Researcher: A phenylalanine on one helix, flanked by tyrosines and leucines, marks this site on a Methanobrevibacter protein adenylyltransferase. Acidic residues lie on either side of the patch.

The target sequence is MIHKTQLSKSKNSNKRKQIAIDFANSLNNPEIEKIILFGSVARGEDNKDSDIDILIVTFNVDDDLMIEDEIYGKTFDILLETGEYLSVKMIDSEHYKRHINFSFYKNIEKDGVLIG

The starting minibinder, 70 residues long, is EEEEEETEEDAGLPPEERRARRFERRLRRETRYFYKYLSVLRGEGASKAGLLEAAEEMKAYLEALEAAFQ

Folding the sequences together gives this model.
């Protein structure tokens, strides 16, 4: 209760963050383990030129072009509808866990926001 | 480059439905290629307005493909 209300009414509410949340909520693929918003939007430091940085962690599936097609179809539509560019990176769960100490993933663990 | 491919999901379907499914797969594949290209343009310094303009051209291309399919 308190988390949802504060997110929607607090200083953390913004257009780009809401676009990311709506994107994450639109995905129903069971191969997705989690979706993390990171970068300047996650930190609340975004501006007009910022991308919406998203990491999608998937279960270890070698050949799933359906998930890529769904993601890119939705991100393409979002760009057309809003002008906002979603920069989506996908990584399998084992790779993420194995390399958690790399600076990129440490920054995501520090500043990222779980959105799905 | 046009690819006419069938999957195991197409087997046993009426011919018109098989044709429609192949076309849908082509549209999804083209959209995937377009977004990857937008990613390259962004990395080379294109503005978000420039990306939107490119996306509008890509959309027009996809609509022309759909019209020709009909």
């Amino acid at each position: 209760m308190i988390h949802k209300t504060q997110l929607s009414k607090s200083k953390n509410s913004n257009k780009r963050k809401q676009i990311a949340i709506d994107f994450a909520n639109s995905l129903n693929n069971p191969e997705i383990e989690k979706i993390i918003l990171f970068g300047s939007v996650a930190r609340g430091e975004d501006n007009k030129d910022s991308d919406i940085d998203i990491l999608i962690v998937t279960f270890n599936v070698d050949d799933d072009l359906m998930i890529e097609d769904e993601i890119y179809g939705k991100t393409f539509d979002i760009l057309l509808e809003t002008g906002e560019y979603l920069s989506v990176k996908m990584i399998d769960s084992e790779h993420y866990k194995r390399h958690i100490n790399f600076s990129f993933y440490k920054n995501i663990e520090k500043d990222g926001v779980l959105i799905g | 480059e046009e690819e006419e491919e069938e999957t195991e999901e197409d087997a046993g379907l009426p011919p018109e439905e098989r044709r429609a499914r192949r076309f849908e797969r082509r549209l999804r594949r083209e959209t995937r290629y377009f977004y990857k290209y937008l990613s390259v343009l962004r990395g080379e310094g294109a503005s978000k307005a420039g990306l939107l303009e490119a996306a509008e051209e890509m959309k027009a291309y996809l609509e022309a493909l759909e019209a020709a399919f009909q």

How do they fit together?

Modeller: All the structures and binding outcomes here are computed, not measured. Two binder helices cover target Phe76. The first brings Thr31, Tyr35 and Leu38 against it, while Arg32 and Arg42 form salt bridges with target Asp69 and Asp51. The second brings Ala55 and Met58, with Lys48 reaching into the target's loops. Each variant is built on the incumbent, the best design so far, and compared with it.

Researcher: Is binding worse or better with p.Lys48Arg/p.Ala55Ile?

Modeller: Worse, by prediction, with no reliable placement on the target. Binder Lys48 pairs with target Glu84, and Ala55 nestles against target Phe76, Leu79 and Leu80. Arginine keeps the charge, but both replacements are bulkier, so either might cause crowding.

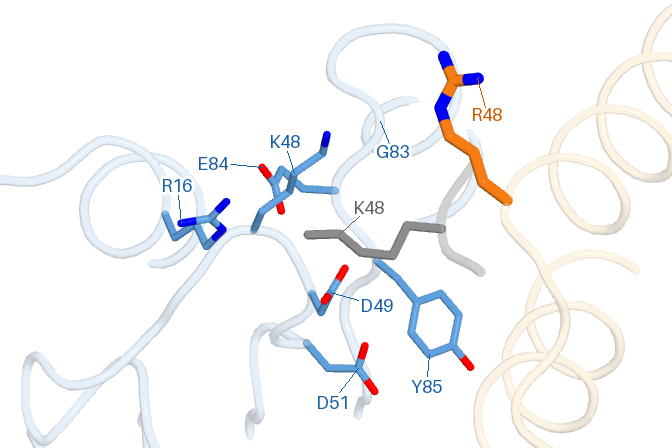
Binder p.Lys48Arg, overlaid on the earlier pose near target Asp49 and Glu84, with the old side chain gray, the new orange and target residues blue. Only one of the repeated predictions is pictured each time, with dashes for its possible hydrogen bonds; the text goes by what most predictions agree on, which may be fewer bonds.

Researcher: Evaluate p.Leu38Ala/p.Arg42Val/p.Ala55Glu/p.Glu56Gln against the incumbent.

Modeller: It probably underperforms, and no convincing complex emerges. Alanine shortens a side chain touching target Phe76, valine cannot keep the Asp51 salt bridge, and glutamate brings charge to a hydrophobic patch. Position 56 borders target Leu80. No single mutation can be blamed.

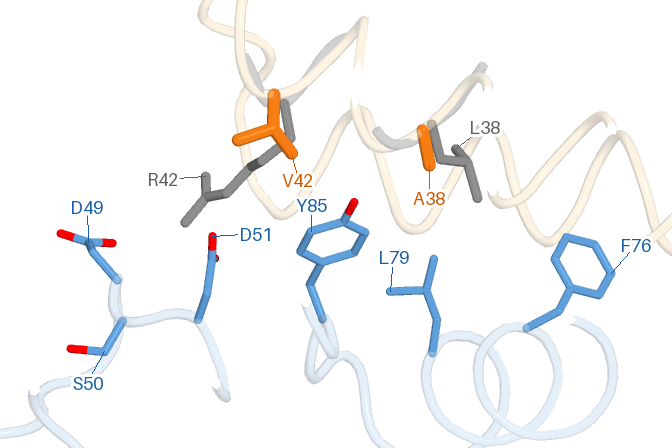
Binder p.Arg42Val and p.Leu38Ala, overlaid on the earlier pose near target Asp51 and Phe76.

Researcher: Should p.Arg42Tyr/p.Met58Asp be avoided?

Modeller: Yes, predicted binding drops and the pose is uncertain. Tyrosine gives up the charge that pairs with target Asp51, while aspartate replaces methionine against target Phe76, where a carboxylate would be costly to bury.

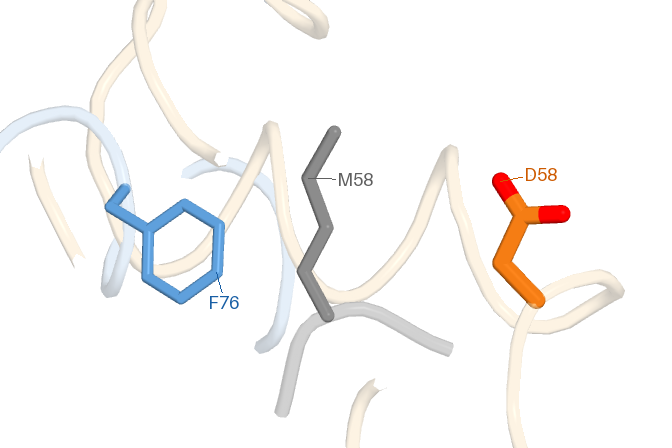
Binder p.Met58Asp, overlaid on the earlier pose beside target Phe76.

Researcher: Does p.Arg28Glu/p.Arg42Ile help or hurt?

Modeller: It is expected to hurt, again without a dependable pose. Glu28 would face target Asp69, a like charge. Isoleucine can replace neither Arg42's salt bridge nor its hydrogen bond to the target Asp49 backbone. Both changes plausibly suit this acidic surface poorly.

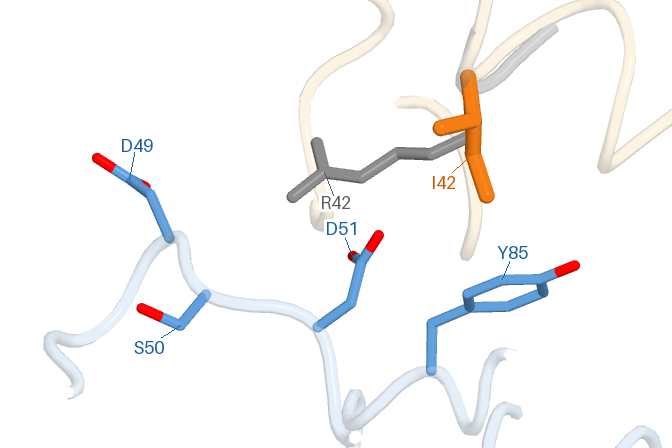
Binder p.Arg42Ile near target Asp49, Asp51 and Tyr85.

Researcher: How does p.Arg32Leu compare?

Modeller: It probably matches the incumbent, which stays. Leucine loses the salt bridge to target Asp69 but keeps contact with Tyr72 and adds Glu68, while binder Lys36 leaves Tyr72. That bridge seems dispensable when a side chain still covers the ring.

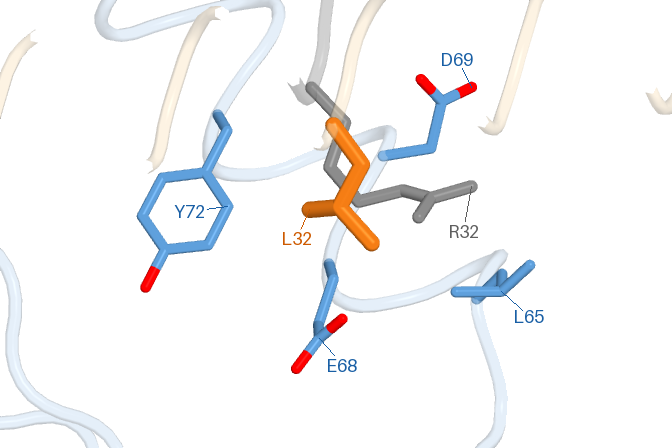
Binder p.Arg32Leu near target Glu68, Asp69 and Tyr72.

Researcher: Should we steer clear of p.Lys48His?

Modeller: No, it boosts predicted binding and becomes the incumbent. Histidine gives up the salt bridge with target Glu84, but hydrogen-bonds to Asp51, rests against Tyr85 and escapes the repulsion from target Arg16. That trade may account for the gain.

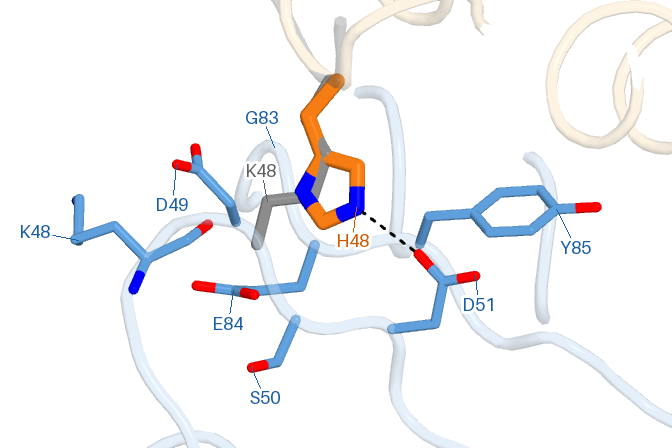
Binder p.Lys48His near target Asp51, Glu84 and Tyr85.

Researcher: Is binding worse or better with p.Glu5Pro/p.Leu51Ile?

Modeller: Better in the model, so both carry forward. Position 5 lies in a loop with no lasting target contact. Ile51 keeps target Tyr85 and adds Leu79, while binder Leu52 reaches Leu79 and Lys59 reaches Phe76. Closer packing of the second helix may help, though neither mutation is tested alone.

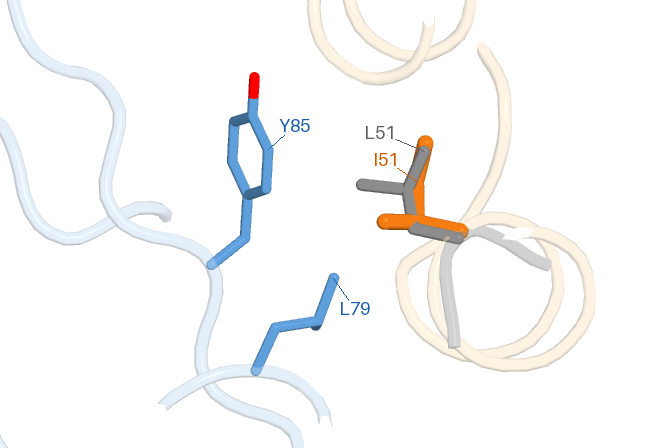
Binder p.Leu51Ile beside target Leu79 and Tyr85.

Researcher: Evaluate p.Thr31His.

Modeller: It probably falls far below the incumbent, with no credible docked position. Thr31 sits against target Phe76, and an imidazole ring may simply be too large for that space.

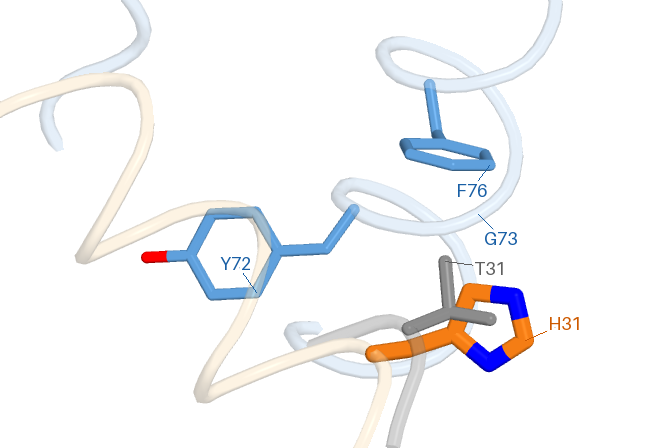
Binder p.Thr31His near target Tyr72, Gly73 and Phe76.

Researcher: Should p.Leu38Lys be avoided?

Modeller: Yes, predicted binding drops sharply and the pose becomes unreliable. Leu38 touches target Phe76. Lysine would put a charge in hydrophobic surroundings that apparently suit a compact, nonpolar side chain.

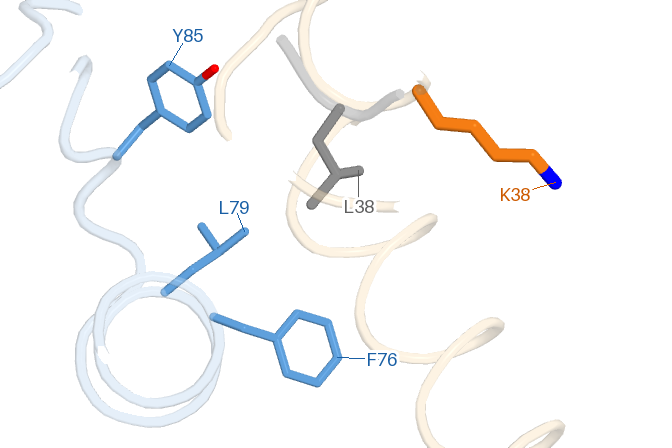
Binder p.Leu38Lys near target Phe76, Leu79 and Tyr85.

Researcher: Is the reversal p.His48Lys worse or better?

Modeller: It is predicted to be better, and is kept. Lysine regains the salt bridge with target Glu84 and the hydrogen bond to the Ser50 backbone, along with the Arg16 repulsion. The binder now carries Pro5 and Ile51, but the contacts don't explain why the preference flips.

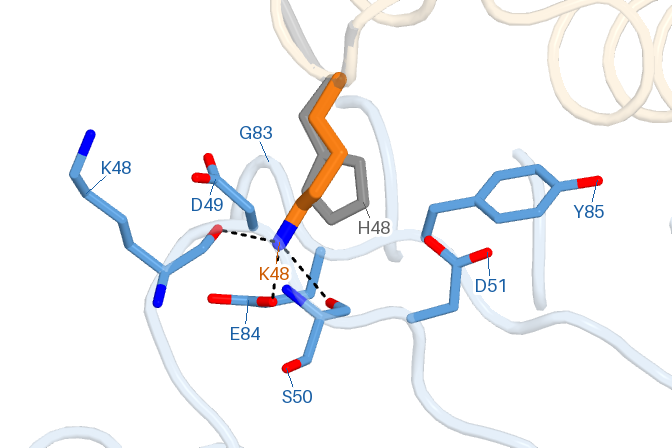
Binder p.His48Lys near target Ser50, Asp51 and Glu84.

Researcher: How does p.Glu9Ala compare?

Modeller: It probably equals the incumbent and is not adopted. Neither side chain at this loop position holds a contact with the target.

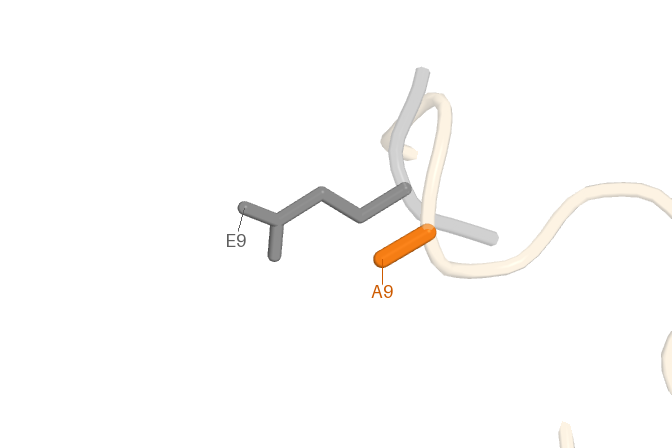
Binder p.Glu9Ala, with no target residue close enough to draw.

Researcher: Is p.Ser39Gly/p.Lys48Phe/p.Leu52Phe/p.Lys59Ala one to avoid?

Modeller: Yes, computed binding falls steeply, leaving no trustworthy pose. Phe48 cannot pair with target Glu84, Phe52 adds bulk at Leu79, and Ala59 shortens the side chain lying on Leu80. Glycine, replacing a serine that grazes target Tyr85, may also loosen the first helix. Their effects cannot be separated.

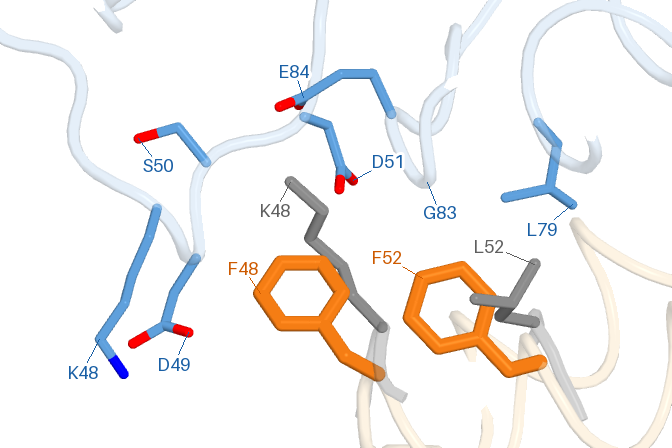
Binder p.Lys48Phe and p.Leu52Phe, overlaid on the earlier pose near target Glu84 and Leu79.

Researcher: Does p.Arg32Met/p.Lys36Gln/p.Ala55Gly/p.Leu62Gln help or hurt?

Modeller: It is predicted to hurt. Positions 32 and 36 lose salt bridges to target Asp69 and Glu68. Gly55 only brushes Phe76 and Leu80, and Gln62 loses leucine's contact with Phe76. A new backbone hydrogen bond between binder Ser39 and target Tyr85 apparently fails to compensate.

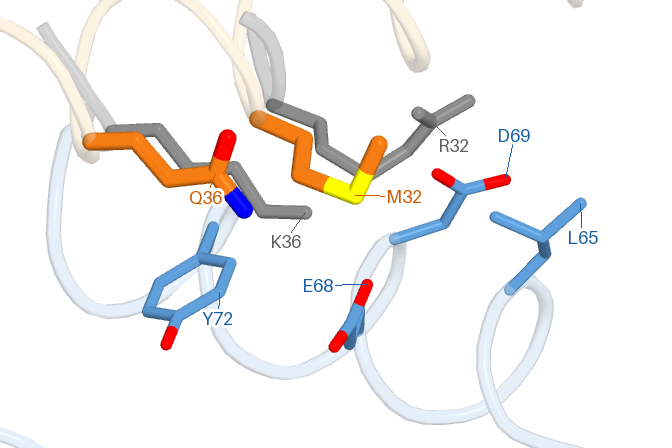
Binder p.Arg32Met and p.Lys36Gln near target Glu68, Asp69 and Tyr72.

Researcher: Evaluate p.Met58His.

Modeller: It probably underperforms by a wide margin, and cannot be placed with confidence. Flexible methionine lies against target Phe76. A rigid, more polar ring may fit poorly among this incumbent's side chains.

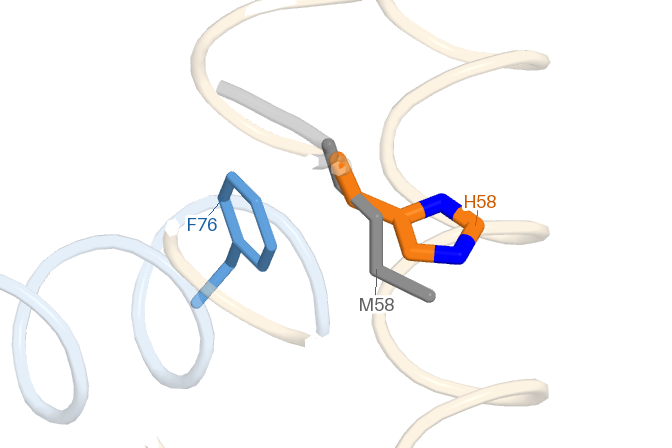
Binder p.Met58His, overlaid on the earlier pose beside target Phe76.

Researcher: Should p.Arg28Ala/p.Tyr33Glu be avoided?

Modeller: No, predicted binding improves, and both join the incumbent. Ala28 still touches target Asp69, and position 33 has no stable target contact before or after. Binder Phe34 now meets target Phe76 as Leu38 leaves it, Ser39 gains a backbone hydrogen bond with Tyr85, and Arg42 lies closer along Asp51. The first helix may be seated better.

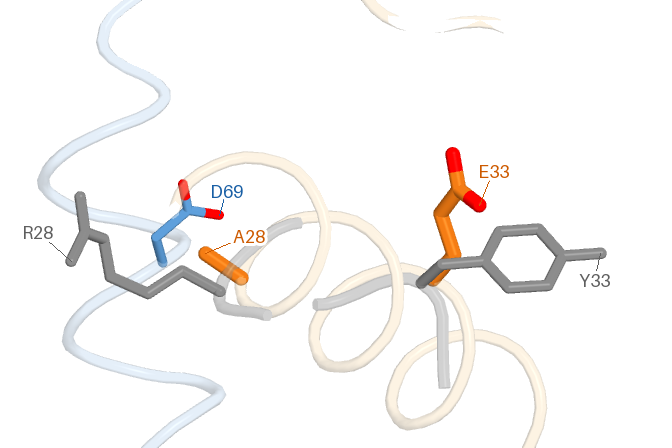
Binder p.Arg28Ala and p.Tyr33Glu, with target Asp69.

Researcher: Is binding worse or better with p.Arg29Thr/p.Arg32Glu/p.Phe34Gly/p.Ile51Gln?

Modeller: Far worse in the prediction, with no settled pose. Arg29 only skims target Asp69, but Glu32 would replace the salt bridge there with repulsion. Gly34 removes the ring against target Phe76, and Gln51 brings a polar group to Leu79. Several of these could contribute.

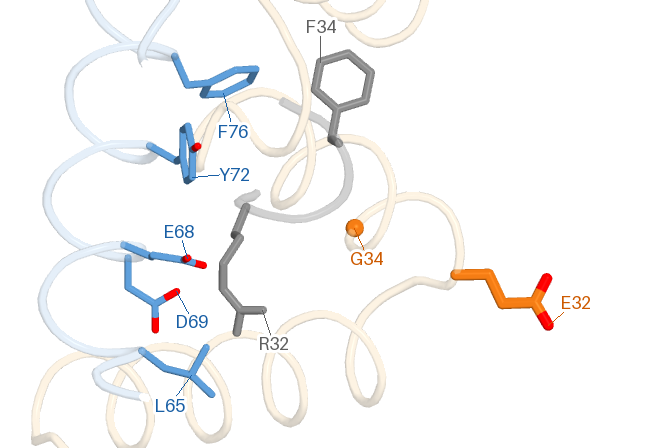
Binder p.Arg32Glu and p.Phe34Gly, overlaid on the earlier pose near target Asp69 and Phe76.

Researcher: How does p.Lys48Tyr compare?

Modeller: It probably does much worse, and its placement is doubtful. Lysine pairs with target Glu84 and hydrogen-bonds to the backbone of target Lys48 and Ser50. Since histidine is accommodated earlier, tyrosine's size may matter more than the lost charge.

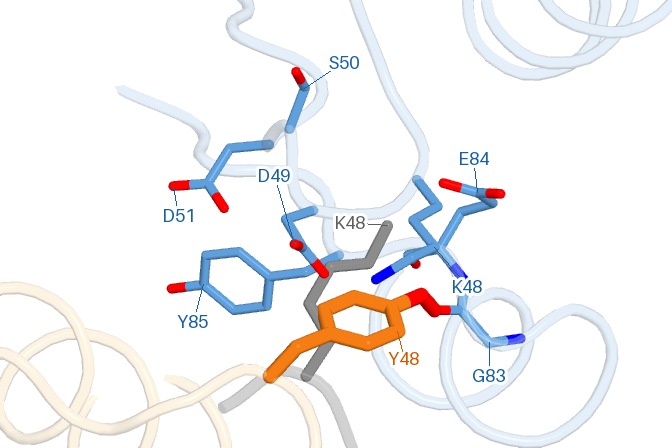
Binder p.Lys48Tyr near target Lys48, Ser50 and Glu84.

Researcher: Should we steer clear of p.Leu38Tyr?

Modeller: Yes, modelled binding drops. Leu38 now only grazes target Leu79 and Tyr85, and tyrosine grazes Tyr85 alone. Binder Ile51 shifts from Leu79 to Tyr85, and Ser39 hydrogen-bonds to Tyr85. The larger ring seems to disturb its neighbours without adding useful packing.

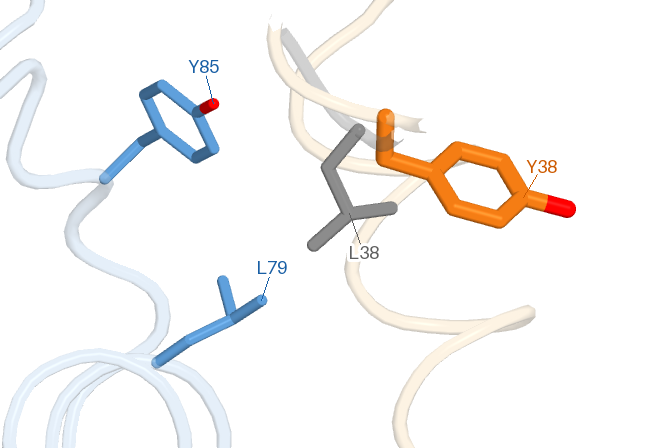
Binder p.Leu38Tyr beside target Leu79 and Tyr85.

Researcher: Is binding worse or better with p.Glu30Lys/p.Ile51Leu/p.Glu56Gln/p.Met58His?

Modeller: Better, by prediction, so all four are kept. Leu51 moves from target Leu79 to Tyr85, binder Leu52 adds Leu80, and Leu62 leaves Phe76. His58 rests on Phe76, despite faring so poorly alone, and the contacts don't explain that difference. Lys30 makes no lasting target contact and Gln56 only brushes Leu80, though both reduce negative charge, which may suit an acidic site.

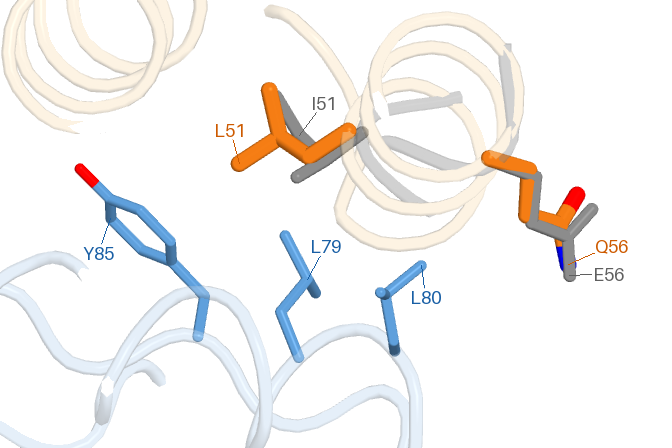
Binder p.Ile51Leu and p.Glu56Gln near target Leu79, Leu80 and Tyr85.

Researcher: Which design is best overall?

Modeller: That last variant, predicted to bind far better than the start, with a confidently modelled interface. It carries p.Glu5Pro/p.Arg28Ala/p.Glu30Lys/p.Tyr33Glu/p.Glu56Gln/p.Met58His.

Its sequence is EEEEPETEEDAGLPPEERRARRFERRLARKTREFYKYLSVLRGEGASKAGLLEAAQEHKAYLEALEAAFQ

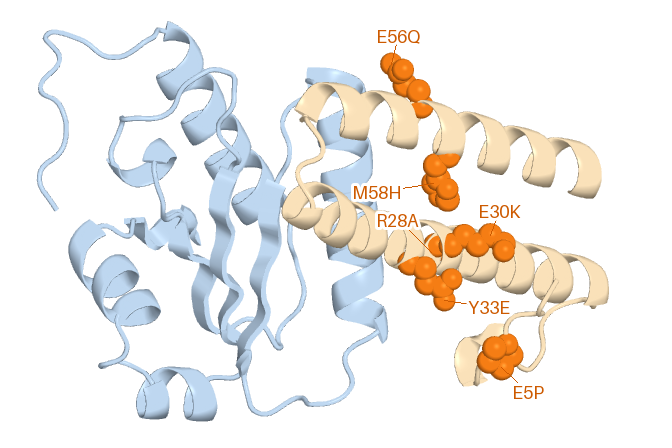
The final complex, with the target pale blue, the binder pale orange and side chains that differ from the start as orange spheres.

Researcher: What does this target want from a binder?

Modeller: The predictions favor close, mostly nonpolar packing around target Phe76, Leu79, Leu80 and Tyr85. That means small side chains at binder Thr31 and Ala55, leucine at 38 and 52, leucine or isoleucine at 51, and rings at Phe34 and Tyr35. Tyr35 also hydrogen-bonds to the target Leu86 backbone, though it is never varied. Position 58 takes methionine or, depending on the rest of the design, histidine.

At the edges, they favor positive partners for the target's acids: binder Arg42 for Asp51, Lys48 for Glu84, Lys36 for Glu68 and Arg32 for Asp69. Leucine can stand in at 32 and histidine at 48, and the evidence for 36 and 42 comes only from combined mutations.

They disfavor histidine at 31, lysine or tyrosine at 38, and large aromatics at 48. Less directly, they argue against acids facing target Asp69 or Phe76, and against glycine where a side chain covers the hydrophobic patch.